# Nanobody mutations at a Dioscorea phosphoribohydrolase surface

The target is cytokinin riboside 5'-monophosphate phosphoribohydrolase from Dioscorea, possibly one domain of it: MKAEMSNYSDAFIALPGGYGTLEELFEVISWAQLDIHNKPIRLLNVDGYYNSLLSFIDKVLQEGFINPAERQIIISSSNAKELIENLEEYSHSMNKLQQN

The starting binder is a 126-residue nanobody: QVQLQESGGGLVMTGGSLRLSCAVSGRTSYTESVAWFRQAPGKEREFVSGMHWDTGTTYSADSVKDRFTISRDKTKNTVYLQMNSLKPEDTAVYYCAATNLWVPLDENAKDMFKYWGQGTQVTVSS

The site centres on a target strand, Ile75 to Ser77, and the loop after it. Nearby target helices supply hydrophobic Leu54 and Leu61 and acidic Asp58, Glu82 and Glu89. Numbering is sequential along each chain and follows no antibody scheme. All structures and binding effects here are computed; none is measured. Each round mutates the current lead, initially the starting nanobody.

## Round 1: Y30H, D54P, N100S

Binder Tyr30 and Asp54 graze target Glu82 and Ser78, respectively, while binder Asn100 hydrogen-bonds to target Glu82 and, through its backbone, Ser77. What do histidine, proline and serine do here?

The modelled interaction gets weaker, so the lead stays. Ser100 keeps those bonds and His30 bonds to target Asn79. Other packing appears, but binder Arg27 loses target Glu85 and binder Ser29 loses target Glu82, which may outweigh the gains.

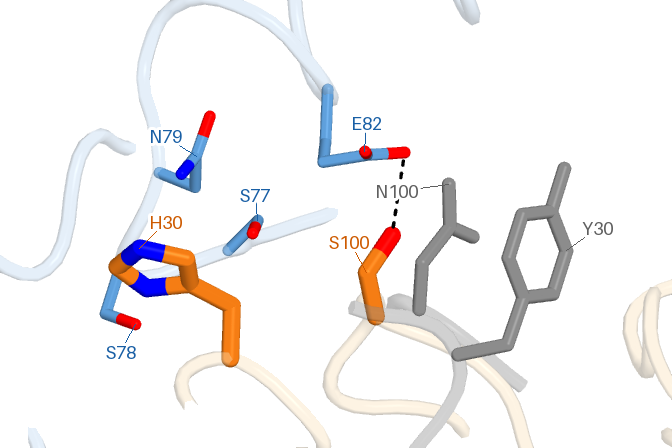
N100S and Y30H near target Ser77, Ser78, Asn79 and Glu82, with old side chains gray, new ones orange and target residues blue. Dashes in these pictures mark polar contacts in a single prediction; only those that persist from model to model count as bonds in the text.

## Round 2: N100D

Binder Asn100 hydrogen-bonds to target Glu82. How does similarly shaped aspartate compare?

The modelled interaction becomes much weaker, with no reliable placement on the target, and the mutation is dropped. Repulsion between neighbouring carboxylates is a likely cause.

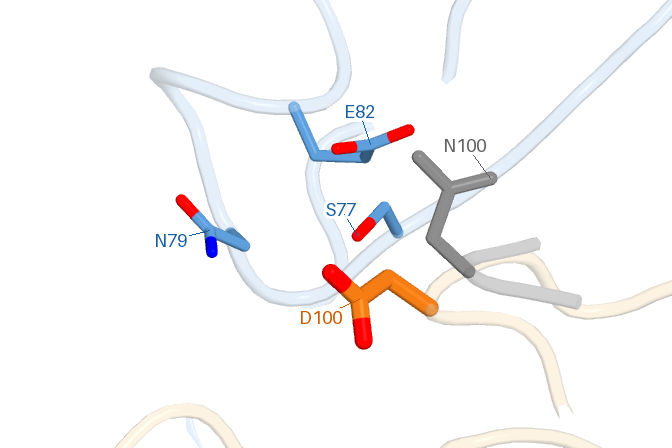
N100D beside target Ser77, Asn79 and Glu82.

## Round 3: H52N, L101A, V103I

Binder His52 has no steady target contact, Leu101 rests against target Ile75, and Val103 brushes target Asp58. What follows when they become asparagine, alanine and isoleucine?

A far weaker modelled interaction leaves the lead unchanged. The binding geometry is uncertain. Alanine may remove useful hydrophobic bulk, though its effect is not isolated.

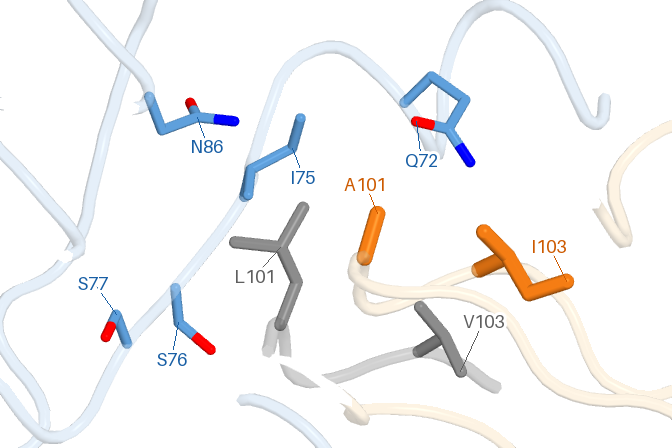
L101A and V103I with target Gln72, Ile75, Ser76, Ser77 and Asn86.

## Round 4: S29R, E32N, N100W

Binder Ser29 and Asn100 hydrogen-bond to target Glu82, and binder Glu32 to target Ser77 and Ser78. How do Arg29, Asn32 and Trp100 fare?

They weaken the modelled interaction sharply and are discarded. No dependable complex emerges. Shorter reach at position 32 or crowding at 100 could contribute.

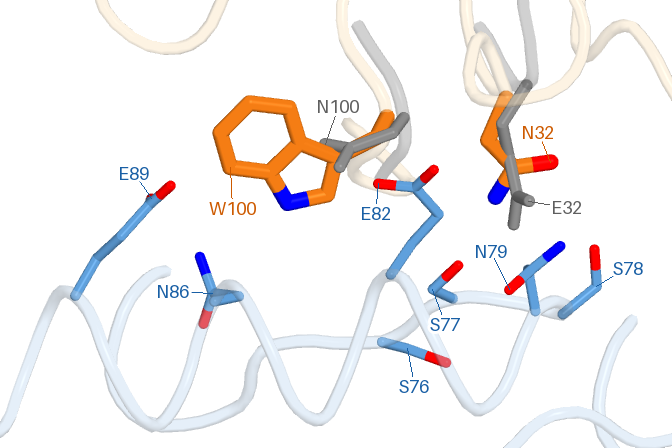
E32N and N100W overlaid on the earlier design's pose, near target Ser77, Ser78, Glu82 and Asn86.

## Round 5: S29G, V103L, K114L

Binder Ser29 bonds to target Glu82, Val103 skims target Asp58, and Lys114 forms a salt bridge with target Glu89. What happens with glycine and two leucines?

The modelled interaction is much weaker, and the lead stands. The variant cannot be placed with confidence. Losing the hydroxyl and positive charge facing acidic target residues is one plausible explanation.

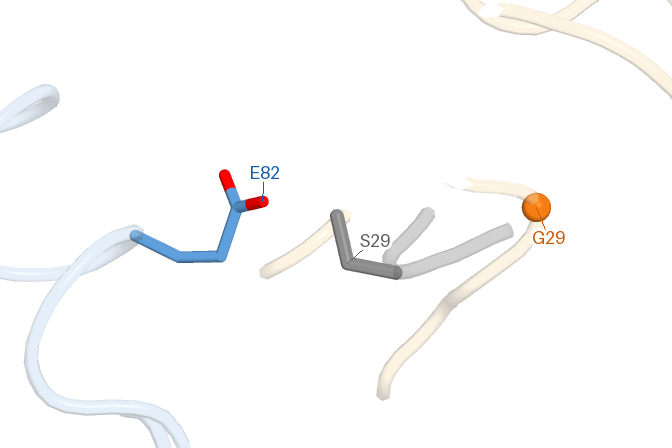
S29G superimposed on the earlier design's pose, beside target Glu82.

## Round 6: N100Y, L101Q, N108L

Binder Asn100, Leu101 and Asn108 lie against target Glu82, Ile75 and Leu61, respectively. Do tyrosine, glutamine and leucine suit these spots?

Together they give a far weaker modelled interaction and are set aside. With the pose unresolved, a bulky ring at 100 and a polar amide beside target Ile75 are only suspects.

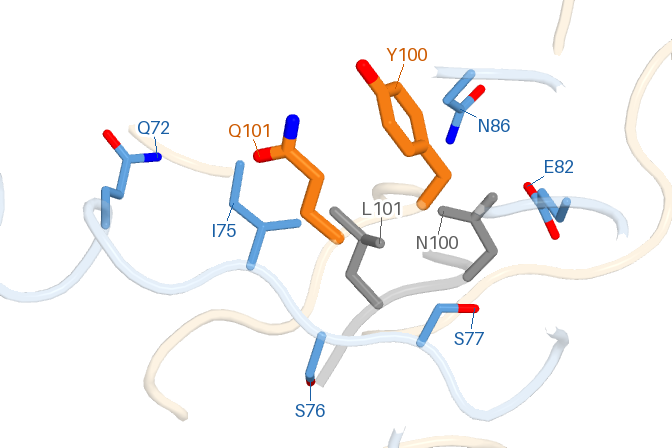
N100Y and L101Q near target Ile75, Ser77, Glu82 and Asn86.

## Round 7: V103S, P104Y, N108Y

Binder Val103 grazes target Asp58, Pro104 sits against target Asp58 and Leu61, and Asn108 also meets that leucine. What do serine and two tyrosines bring?

The modelled interaction weakens greatly, so none is kept. No trustworthy arrangement is found. Replacing proline while adding large rings may reshape the binder's CDR3 loop.

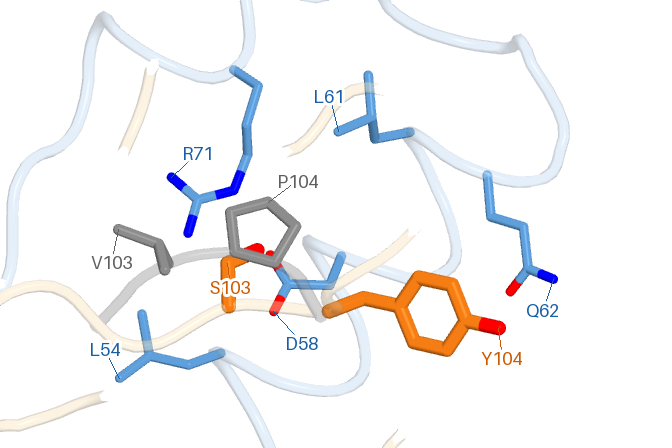
P104Y and V103S laid over the earlier design's pose, with target Leu54, Asp58, Leu61, Gln62 and Arg71.

## Round 8: S29N, T55S, N108H

Binder Ser29 bonds to and rests on target Glu82, Thr55 brushes target Asn51, and Asn108 touches target Leu61. How do asparagine, serine and histidine compare?

The modelled interaction gets stronger, and this variant becomes the current lead. Binder Asn29 keeps the hydrogen bond, Ser55 the glancing contact and His108 the packing. The histidine ring might cover target Leu61 better, but the contacts neither explain the gain nor single out a mutation.

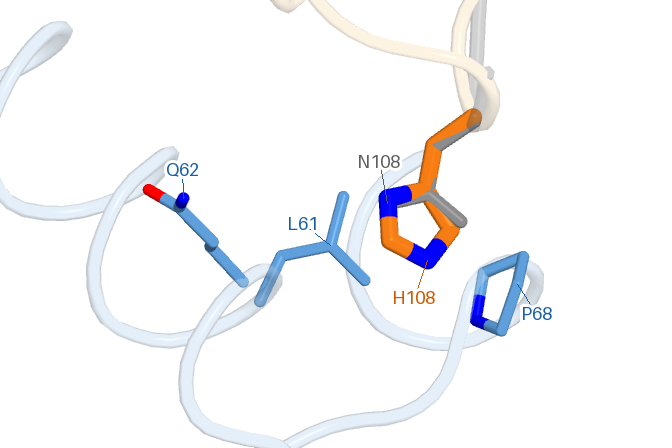
N108H beside target Leu61, Gln62 and Pro68.

## Round 9: W102V

Binder Trp102 nestles against target Asn51, Leu54, Ser55 and Ser76, hydrogen-bonds to target Asp58, and pairs backbones with target Ser76. What does valine do in its place?

It makes the modelled interaction much weaker, so tryptophan stays. The variant has no convincing pose. Valine probably fills too little space, and its side chain cannot hydrogen-bond.

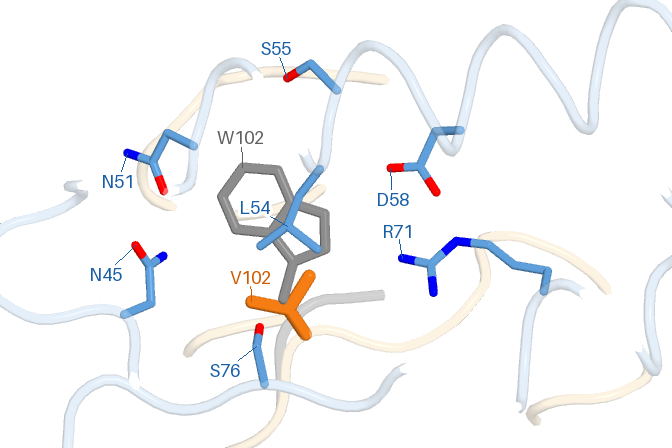
W102V among target Asn51, Leu54, Ser55, Asp58 and Ser76.

## Round 10: R27K, N29D, P104I

Binder Arg27 forms salt bridges with target Glu82 and Glu85, Asn29 bonds to target Glu82, and Pro104 meets target Asp58 and Leu61. What comes of lysine, aspartate and isoleucine?

The lead holds, as the modelled interaction is far weaker. Placement is unreliable. Asp29 may repel target Glu82, and losing proline may loosen the loop.

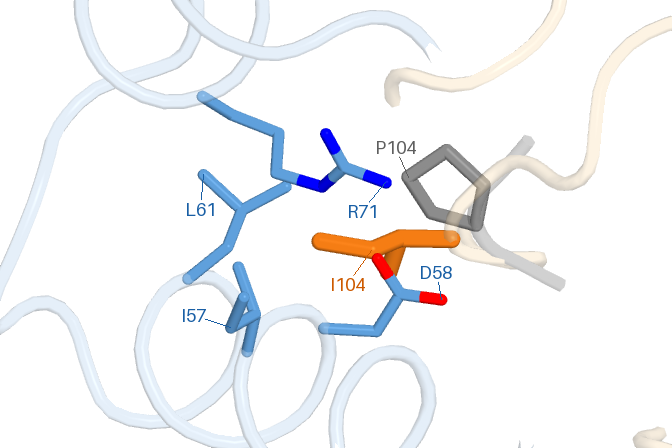
P104I overlaid on the earlier design's pose, near target Ile57, Asp58, Leu61 and Arg71.

## Round 11: N100Q

Binder Asn100 touches and hydrogen-bonds to target Glu82, while its backbone bonds to target Ser77. What if its amide extends one carbon farther?

A stronger modelled interaction makes this the current lead. Gln100 keeps the backbone bond and packing but loses the hydrogen bond to Glu82. Binder Tyr30 now rests against target Asn79, and binder Leu101 against target Asn86, suggesting that the longer neutral side chain lets its neighbours settle better.

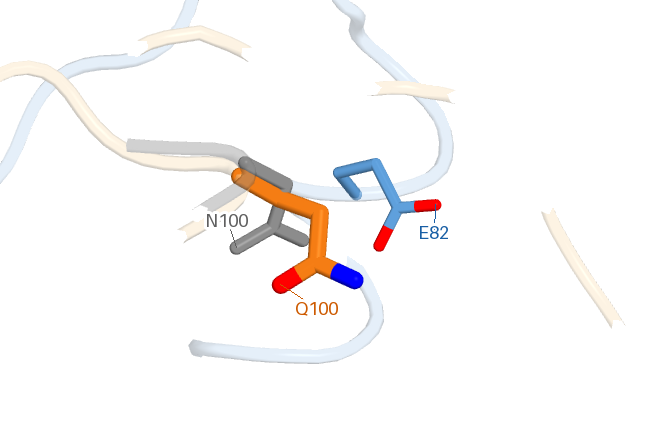
N100Q next to target Glu82.

## Round 12: Y30F, S55A, L101V

Binder Tyr30 lies against target Asn79 and Glu82, binder Ser55 grazes target Asn51, and binder Leu101 contacts target Ile75 and Asn86. What does trimming each side chain do?

The modelled interaction gets weaker, and the trims are dropped. Those contacts persist and Val101 adds target Ser76, but binder Glu32 loses its hydrogen bond to target Ser77, possibly explaining the decline.

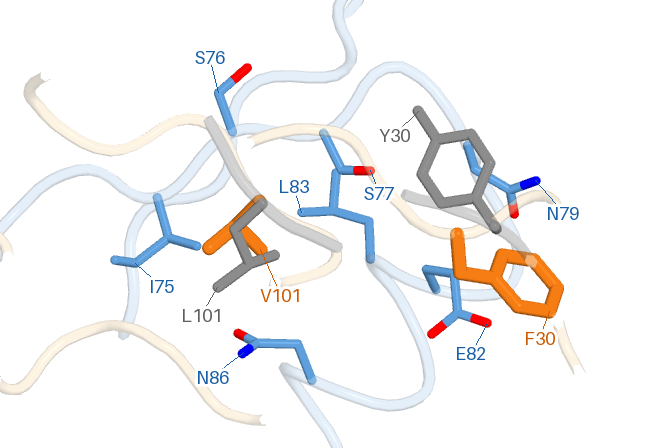
L101V and Y30F with target Ile75, Ser76, Asn79, Glu82 and Asn86.

## Round 13: P104L

Binder Pro104 rests on target Asp58 and Leu61. How does larger, more flexible leucine fare?

The modelled interaction turns much weaker, and proline is retained. No reliable pose remains. Since leucine is also nonpolar, proline's compact shape or backbone constraint probably matters.

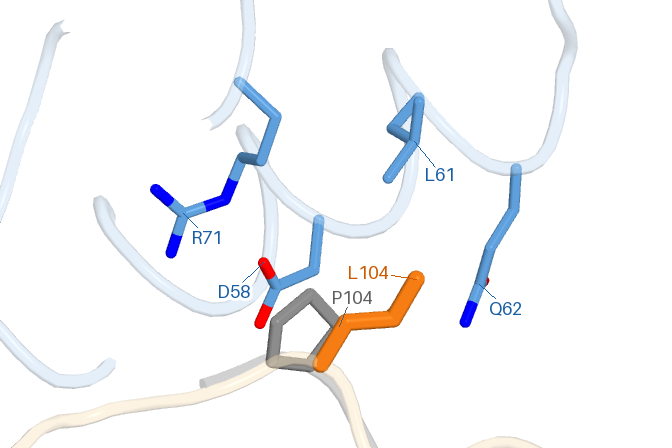
P104L beside target Asp58, Leu61, Gln62 and Arg71.

## Round 14: W102F

Binder Trp102 spans the target's helix and strand, bonding to target Asp58. What happens with another aromatic residue?

Phenylalanine gives a far weaker modelled interaction and is not kept. Its placement is uncertain. Taken with valine's result, this suggests a need for the indole's size, its hydrogen-bond donor, or both.

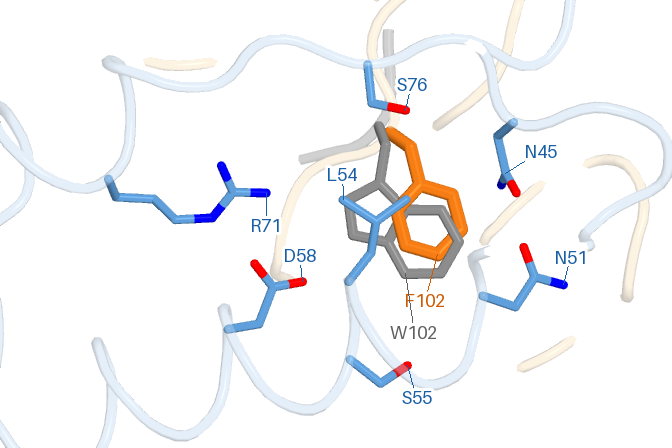
W102F superimposed on the earlier design's pose, among target Asn51, Leu54, Ser55, Asp58 and Ser76.

## Round 15: S55P, L101F, P104R

Binder Ser55 skims target Asn51, Leu101 meets target Ile75 and Asn86, and Pro104 meets target Asp58 and Leu61. Do proline, phenylalanine and arginine fit?

The modelled interaction weakens sharply, leaving the lead in place. No dependable contacts can be read. Given P104L, losing Pro104 might suffice, so the other mutations remain hard to judge.

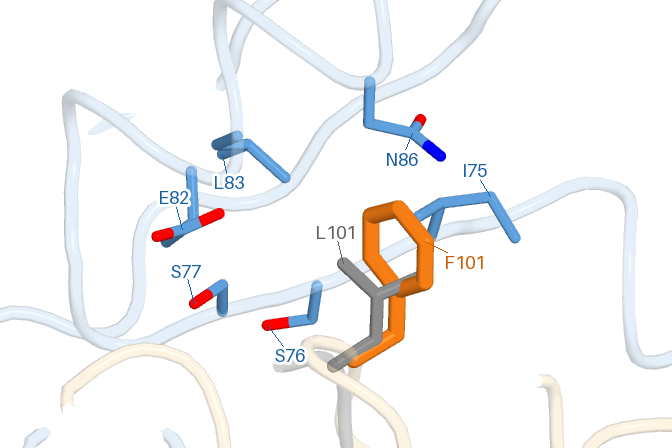
L101F laid over the earlier design's pose, near target Ile75, Glu82, Leu83 and Asn86.

## Round 16: E32D

Binder Glu32 lies against target Ser77 and Ser78, hydrogen-bonding to the former and to the latter's backbone. How does a shorter acid compare?

The modelled interaction is much weaker, so glutamate stays. Asp32 bonds to target Ser78 and its backbone, but loses the Ser77 bond and the packing. With charge unchanged, reach is the likely issue.

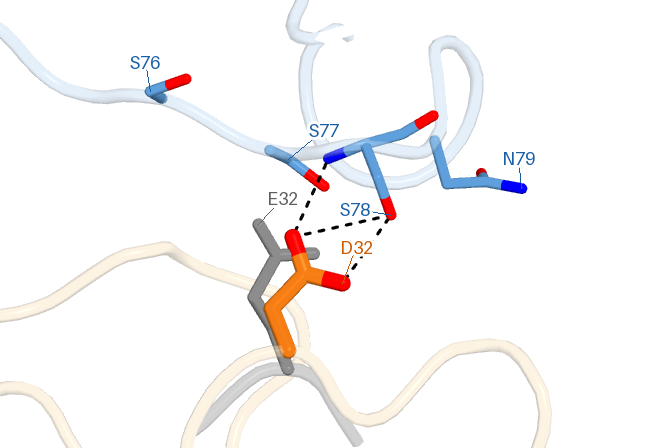
E32D beside target Ser76, Ser77, Ser78 and Asn79.

## Round 17: D106E

Binder Asp106 only brushes target Gln62. What does a longer acid do?

It weakens the modelled interaction greatly and is discarded. Glu106 reaches target Leu61, and the binder gains contacts with target Pro68, Arg71 and Glu85. However, binder Glu32 loses its bond to target Ser77, while binder Tyr30 and Pro104 lose packing against target Glu82 and Asp58, respectively. The nanobody may have shifted into a poorer fit.

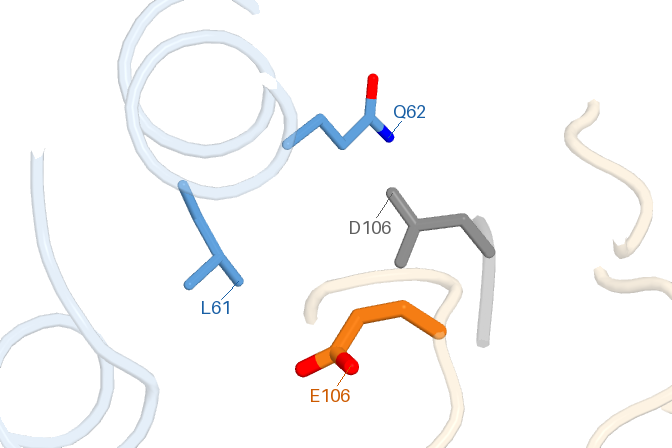
D106E near target Leu61 and Gln62.

## The resulting design: S29N, T55S, N100Q, N108H

The best design overall has a far stronger modelled interaction than the start: QVQLQESGGGLVMTGGSLRLSCAVSGRTNYTESVAWFRQAPGKEREFVSGMHWDSGTTYSADSVKDRFTISRDKTKNTVYLQMNSLKPEDTAVYYCAATQLWVPLDEHAKDMFKYWGQGTQVTVSS

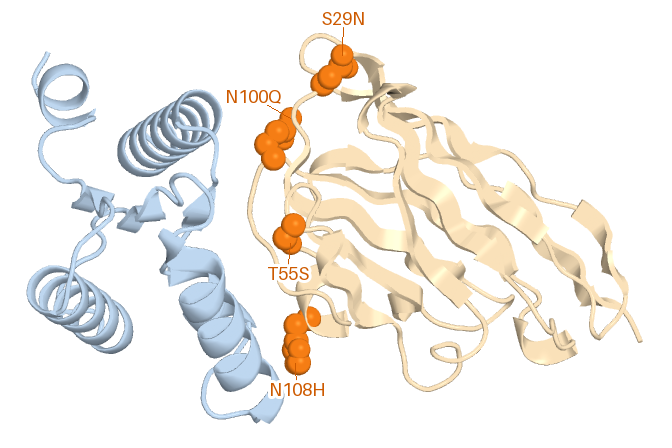
The whole final complex, with the target pale blue, the binder pale orange and side chains that differ from the start as orange spheres.

## What this target wants from a binder

The predictions favor an interface built around CDR3, with Trp102 bridging the target's helix and strand and compact Pro104 against target Asp58 and Leu61. At binder position 100 they favor neutral glutamine, and in CDR1 they favor Glu32, long enough to engage both target Ser77 and Ser78. Single mutations support each of these choices.

The evidence is less direct for binder Tyr30 against target Asn79 and Glu82, hydrophobic Leu101 against target Ile75, His108 against target Leu61, and positive Lys114 opposite target Glu89. Binder Met112 touches target Gln72 but is untested.

The predictions argue against an acid at binder position 100, shortening Glu32, lengthening Asp106, or replacing Trp102 or Pro104. Large aromatics at 100 are also suspect, though tried only alongside other mutations. Preserving the central contacts appears to matter more to predicted binding than adding new ones at the rim.